Researcher: The target is sulfurtransferase complex subunit TusB from Oceanospirillaceae: MIVHTLFSDSPDTLSQVVAALLPGDVVLLAGDGCYQNARAKQVTPDADLFMLIEDARVRGVNDATARLISDTEWVTLTAESQQVMSWF

The starting nanobody, numbered sequentially along the chain, is: QVQLQESGGGLVQAGGSLRLSCTASGRINHRYTIGWFRQAPGKEREFVATVMLLLGRTDYADSVKGRFTISRDNAKNTVYLQMNSLKPEDTAVYYCAAVDWNLGYDEDDFDYWGQGTQVTVSS

Computed backbone of the complex, before any changes:
């Protein structure tokens, strides 16, 4: 399982993530990537979609369709993964 | 198609400990939440504990907090319920249950169920 961490609010970057996504991979919304939470759910309906709770809170993203996770859960997610890819 | 098999039930004296195991097979993956429910004679089935397989996020019924611990071993597709400080009121059939993508508390939230294992706590 690869964790794809999206830091950008650019739709082009989300499209790149979708193109690289493999079955069983996870998408994590971080930083400005939190603004794409609704779009990410629409374009990755079969992927596990997570979002960092503090990053969402400071950006006022209240309408989370992604599953909110803590920093501790982020560490766990990384530890359970084979690889992390970051997208800016 | 997920199959669940409980084990580890039995008879134990009050104050004792017991460890239940739930082994999952079939089309299980990291998205699942696995939990324990119990049903005492003449009572409705009640929530005991859950664990989300991917993240390890746990939840517990108030009646078992501090006494029971749920844990997972993803390499073995197995979930454990460590039951300490057992009381006669913990006597029940314990069922393992699984649900995709949901941290449920109600039996209606869970899609797959084991056959149950009897736990009897004598005074």

Modeller: Every structure here, and every gain, loss or tie, is a computed estimate and not a measurement.

Researcher: The first step is L54S/R57K in the binder's CDR2, with N102D in CDR3. How does it fare?

Modeller: It scores below the starting design, which remains the baseline. Neither has a reliable predicted placement on the target, so contacts cannot explain the drop.

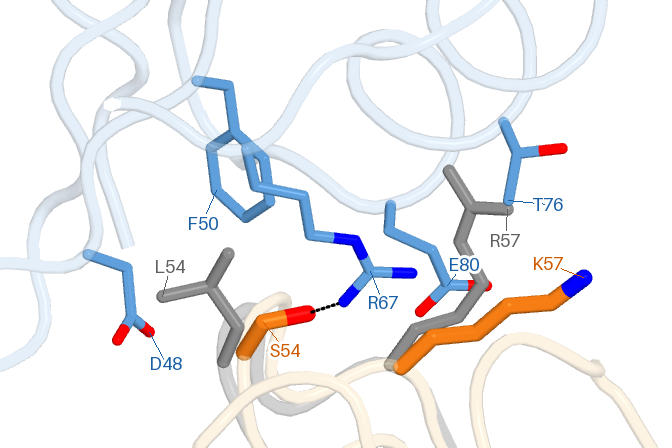
L54S/R57K near target D48, F50, R67, T76 and E80, with the old binder laid onto the new pose; old side chains are gray, new ones orange and target residues blue. Here and below, any dashes link polar atoms that lie close in one sampled model; the text counts only contacts that most of the models share.

Researcher: What about R57N/N102Y?

Modeller: This also scores below the start and is set aside. It removes a positive charge from CDR2 and adds an aromatic ring to CDR3, but the placement stays too uncertain to interpret either change.

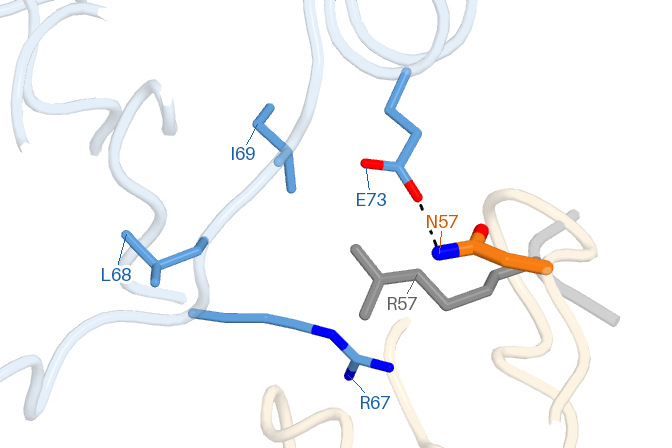
R57N with target R67, L68, I69 and E73.

Researcher: Next comes M52E in CDR2 with L103G in CDR3.

Modeller: The pair scores above the start and becomes the baseline. A credible pose now appears, in which binder E52 forms a salt bridge with R67 on a target strand. Methionine has no charge to offer that arginine, so the glutamate plausibly helps locate the loop. G103 makes no lasting contact, though removing the leucine could matter too, and this step cannot separate the two.

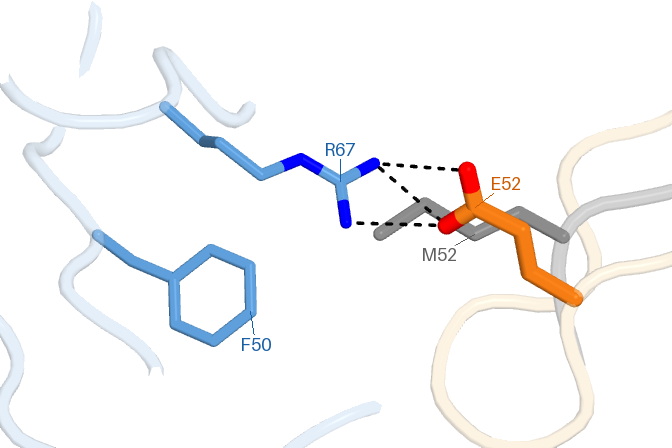
M52E with target F50 and R67.

Researcher: And H30N/L55I/N102Q, one mutation in each CDR?

Modeller: Together they score above the baseline, and all three are carried forward. Binder H30 rested against target M1, whereas N30 lies against E80 on the target's helix, hydrogen bonding to its side chain and backbone. A small neutral amide is well suited to donating such bonds. Binder L55 touched only target F50, while I55, branched closer to the backbone, also reaches E73 and L77.

Position 102 has no persistent contact before or after. Elsewhere, binder R31 gains a hydrogen bond to the backbone of target G24, and binder L54 loses touch with E80. The credit belongs to the combination.

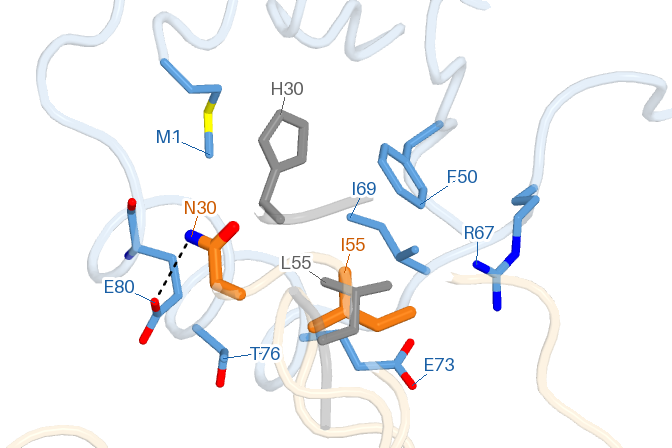
L55I and H30N with target M1, F50, E73 and E80.

Researcher: What happens with N30H/I55L, plus F110Y in CDR3?

Modeller: That scores below the baseline and is dropped. Binder H30 returns to target M1, giving up the bonds to E80, and L55 keeps target F50 and L77 but loses E73. Position 110 stays out of steady contact. Binder R31 and R57 gain packing against target D48 and R67, respectively, but R31 loses its bond to G24. This suggests that N30, I55 or both contributed to the previous gain.

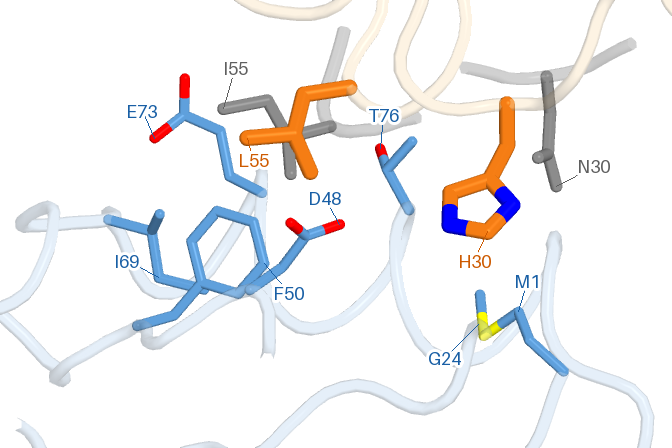
I55L and N30H with target M1, G24, D48, F50 and E73.

Researcher: How does N30F do alone?

Modeller: It scores below the baseline, so N30 stays. The phenylalanine ring cannot replace the amide's hydrogen bonds and only grazes target E80. Binder N74, in the framework, moves against E80, while binder I55 loses target L77. The missing polar bonds are a likely cost.

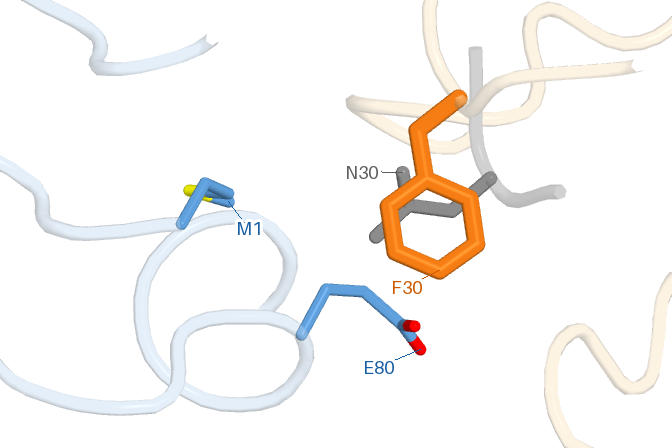
N30F with target M1 and E80.

Researcher: And I55P, in CDR2?

Modeller: Proline scores far below the baseline, and the pose becomes unreliable. The isoleucine, which we keep, lies against target F50, E73 and L77, spanning strand and helix. Proline has less reach and restricts the backbone, so it may spoil both that packing and the loop's shape.

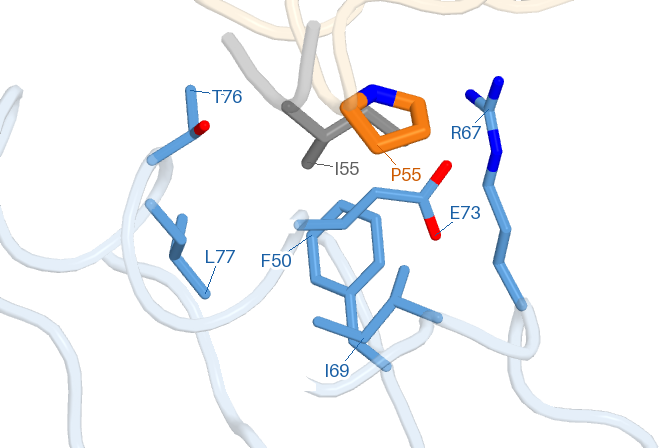
I55P with target F50, E73 and L77.

Researcher: Suppose we combine N30E/L54M/I55L.

Modeller: The result scores far below the baseline and is discarded, with no dependable pose. Binder E30 would bring a negative charge toward target E80, where asparagine donated hydrogen bonds. The other mutations reshape the binder's hydrophobic pair, L54 and I55, which both lie against target F50 and L77. Repulsion and poorer fit are both plausible.

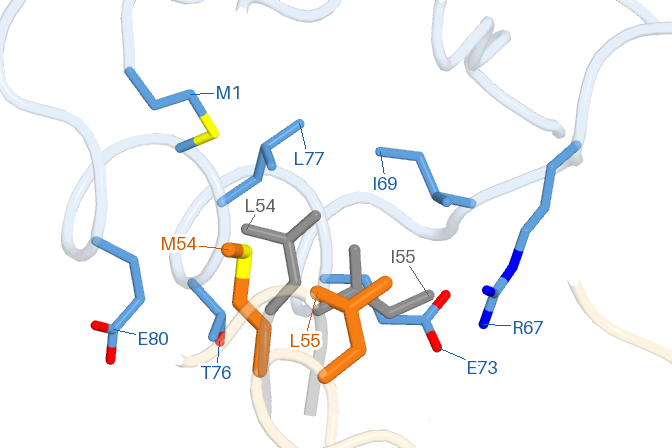
I55L and L54M with target M1, E73, L77 and E80.

Researcher: What about shortening two CDR2 side chains with L53A/L54V?

Modeller: That scores far below the baseline too, leaving the placement uncertain, so both leucines stay. Binder L53 only brushes target T76 and E80, whereas L54 sits against F50 and L77. Valine may be too short to fill that space, although L53 could also be supporting the loop.

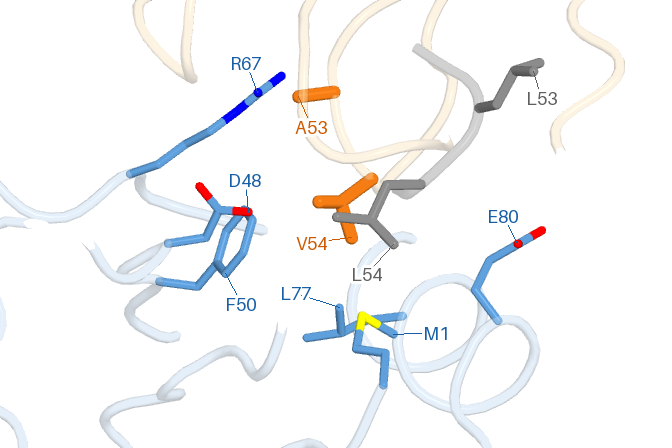
L54V and L53A with target M1, F50, L77 and E80.

Researcher: How does N30D compare?

Modeller: Aspartate scores far below asparagine, with no trustworthy pose, and is rejected. The two are nearly the same size, so this isolates chemistry well. Aspartate lacks the amide's hydrogen bond donor and would place a negative charge beside target E80, probably turning attraction into repulsion.

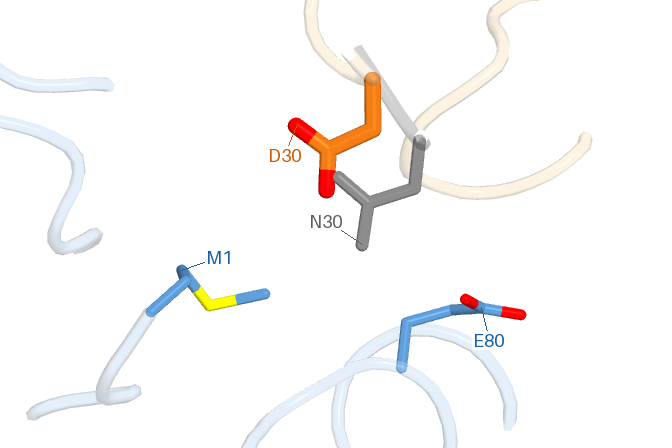
N30D with target M1 and E80.

Researcher: Next is L54F/R57E, both in CDR2.

Modeller: This scores far below the baseline, which stands, and no clear pose survives. Binder R57 sits near the like charge of target R67, but it also hydrogen bonds to the backbone of L68, packs against E73 and forms a salt bridge with it. Glutamate might suit R67 yet would repel E73. Meanwhile, a ring at binder position 54 could crowd target F50 and L77. Either mutation might be responsible.

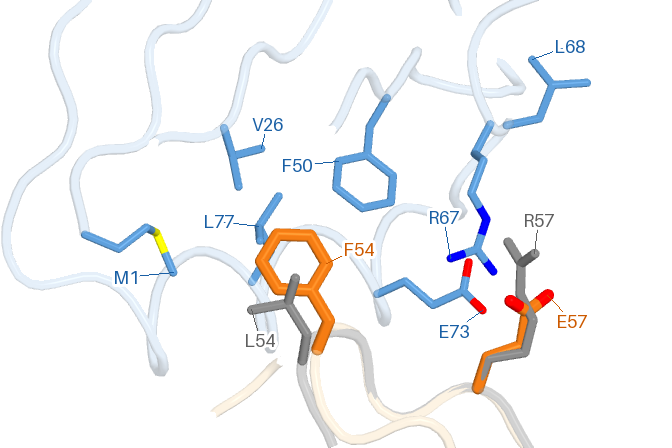
L54F/R57E, laid onto the earlier design's pose, with target F50, R67, L68, E73 and L77.

Researcher: What does R31K do in CDR1?

Modeller: Lysine scores above arginine, giving us a new baseline. Both lie against target G24, hydrogen bond to its backbone and form a salt bridge with target D48. The slimmer tip of lysine may fit these loops more comfortably, but the unchanged contacts do not explain the gain.

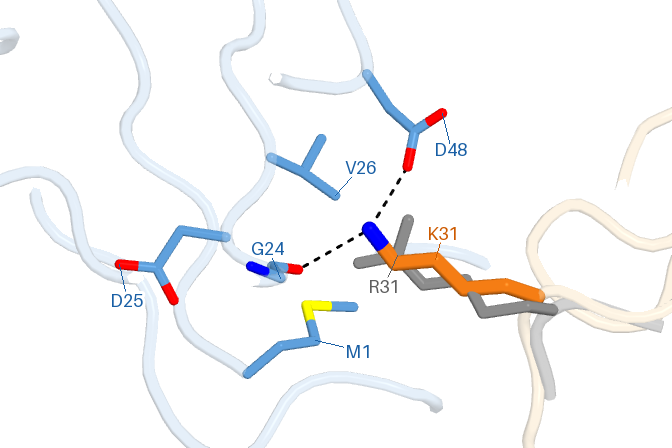
R31K with target G24, D25 and D48.

Researcher: And E52V?

Modeller: Valine scores far below the baseline, and the pose is no longer dependable, so E52 is retained. A short hydrophobic side chain cannot make the salt bridge with target R67. Because this mutation comes alone, it supports the idea that the binder's glutamate anchors the interface.

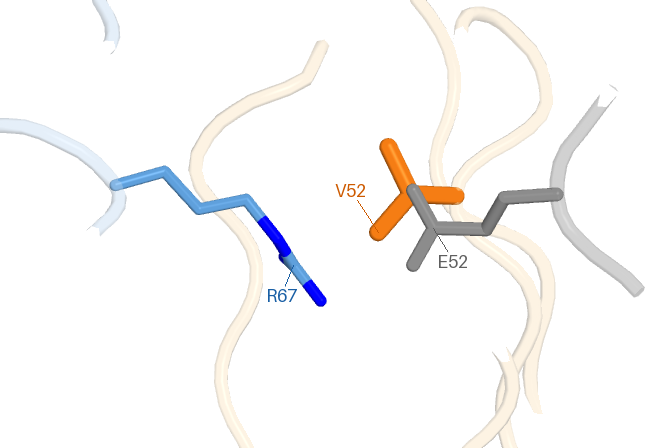
E52V with target R67.

Researcher: What about R57N by itself, on this baseline?

Modeller: It scores far below, without a settled placement, and R57 stays. Asparagine has no charge to pair with target E73 and probably lacks the reach for the L68 backbone. Those interactions appear to outweigh any repulsion between the binder's arginine and target R67.

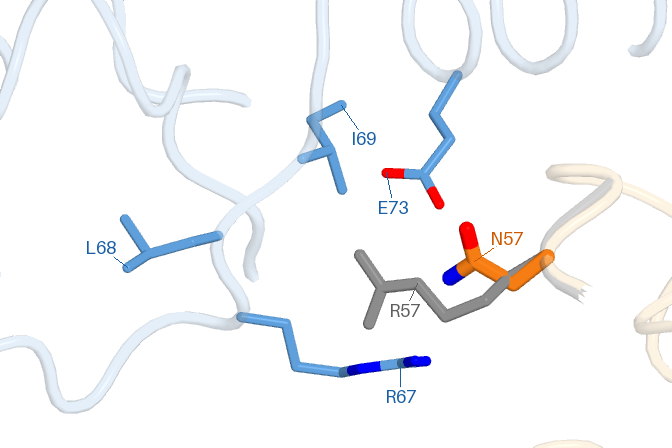
R57N, laid onto the earlier design's pose, with target R67, L68, I69 and E73.

Researcher: Now take K31R/L54I/G56S.

Modeller: The combination scores far below the baseline and is dropped, although it still has a pose. Binder R31 keeps the bonds to target G24 and D48 but loses the packing against G24. I54 holds target L77 while trading F50 for M1. S56 rests against target T76, which glycine only skimmed.

Binder R57 also stops packing against target E73, and binder Q102 against R67. Small changes seem to loosen the wider interface, with no single culprit established.

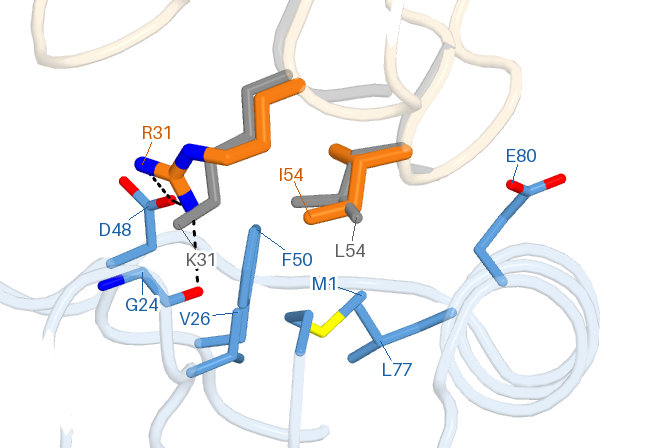
L54I and K31R with target M1, G24, D48, F50 and L77.

Researcher: How about G56W/R57L/Q102L?

Modeller: Far below the baseline is where it scores, with no credible pose, so none is kept. Tryptophan adds great bulk to the binder beside target T76. L57 cannot make arginine's polar bonds to target E73 and L68. In the current baseline, binder Q102 lies against target R67 and hydrogen bonds to it, and leucine cannot supply that bond. Any of these could hurt.

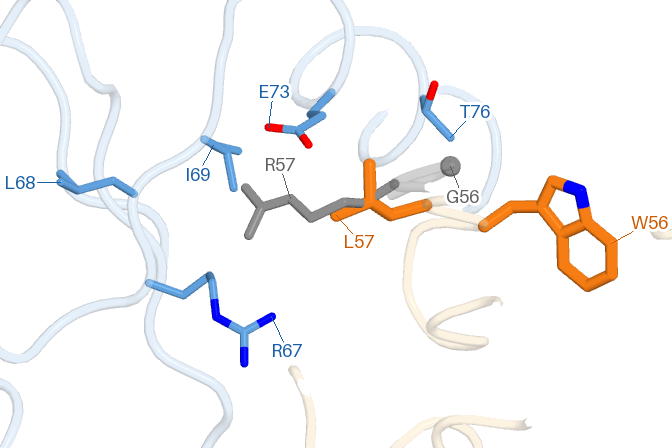
R57L and G56W with target R67, L68, E73 and T76.

Researcher: And N30Q/K31Y/I55V?

Modeller: This scores far below the baseline and is set aside, its placement again uncertain. On the binder, Q30 keeps the amide but extends it, perhaps misaligning it with target E80. Y31 removes the charge that paired with target D48, and V55 shortens the side chain lying against F50, E73 and L77. Their separate effects are unknown.

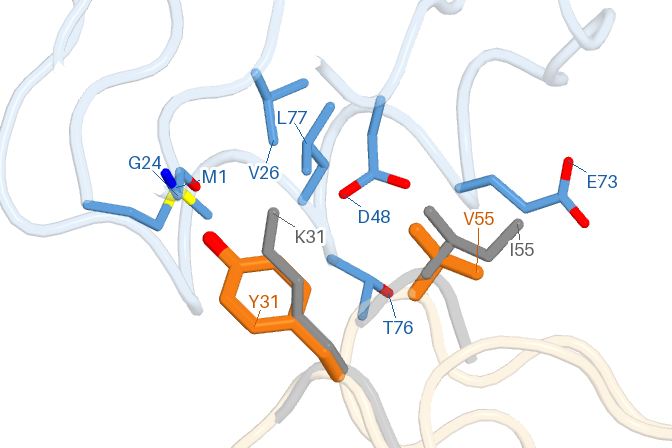
K31Y and I55V, laid onto the earlier design's pose, with target G24, D48, E73 and L77.

Researcher: What does L54Q do?

Modeller: It scores below the baseline, so leucine stays. Glutamine still reaches target F50 and L77, but its polar tip is presumably a poorer match for these hydrophobic residues. Binder N30 also loses its hydrogen bond to the side chain of target E80.

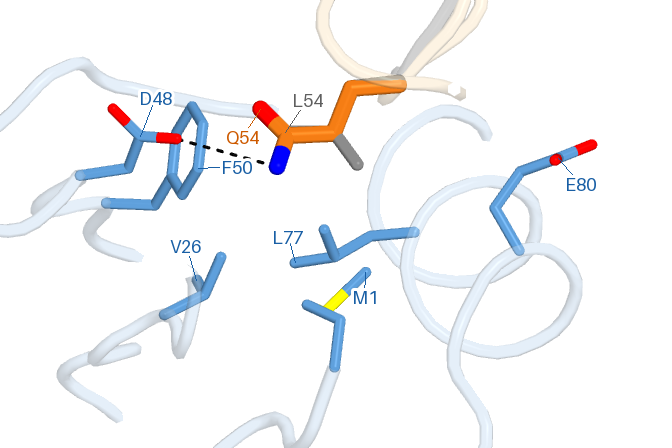
L54Q with target F50, L77 and E80.

Researcher: Which design is best overall?

Modeller: The one carrying H30N/R31K/M52E/L55I/N102Q/L103G, which scores far above the start and has a confident predicted interface: QVQLQESGGGLVQAGGSLRLSCTASGRINNKYTIGWFRQAPGKEREFVATVELLIGRTDYADSVKGRFTISRDNAKNTVYLQMNSLKPEDTAVYYCAAVDWQGGYDEDDFDYWGQGTQVTVSS

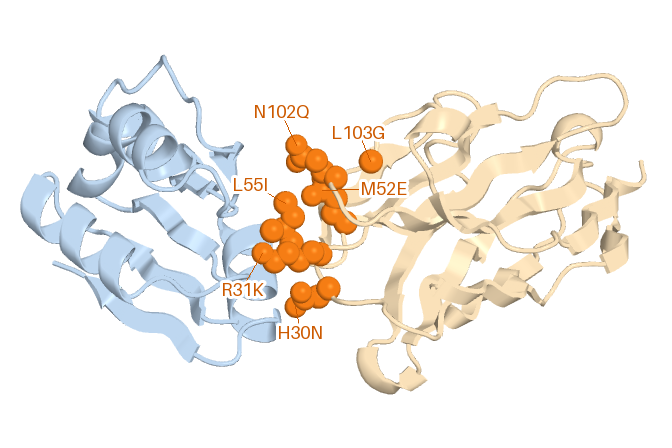
The whole final complex, with the target pale blue, the binder pale orange and side chains that differ from the start as orange spheres.

Researcher: So what does this target want from a binder?

Modeller: The predictions favor a hydrophobic patch surrounded by matched polar partners. Binder L54 and I55 cover target F50 and L77. Around them, the binder needs a small neutral amide at 30 for target E80, a positive charge at 31, preferably lysine, for D48 and the G24 backbone, glutamate at 52 for R67, and arginine at 57 for E73 and the L68 backbone.

Binder Q102 adds a hydrogen bond to target R67, while framework R72 and N74 meet target E80 with a salt bridge and a hydrogen bond, though none of these is tested alone.

The predictions argue against an acid or an aromatic ring at binder position 30, a polar substitute at 54, proline at 55, and removing the charge at 52 or 57.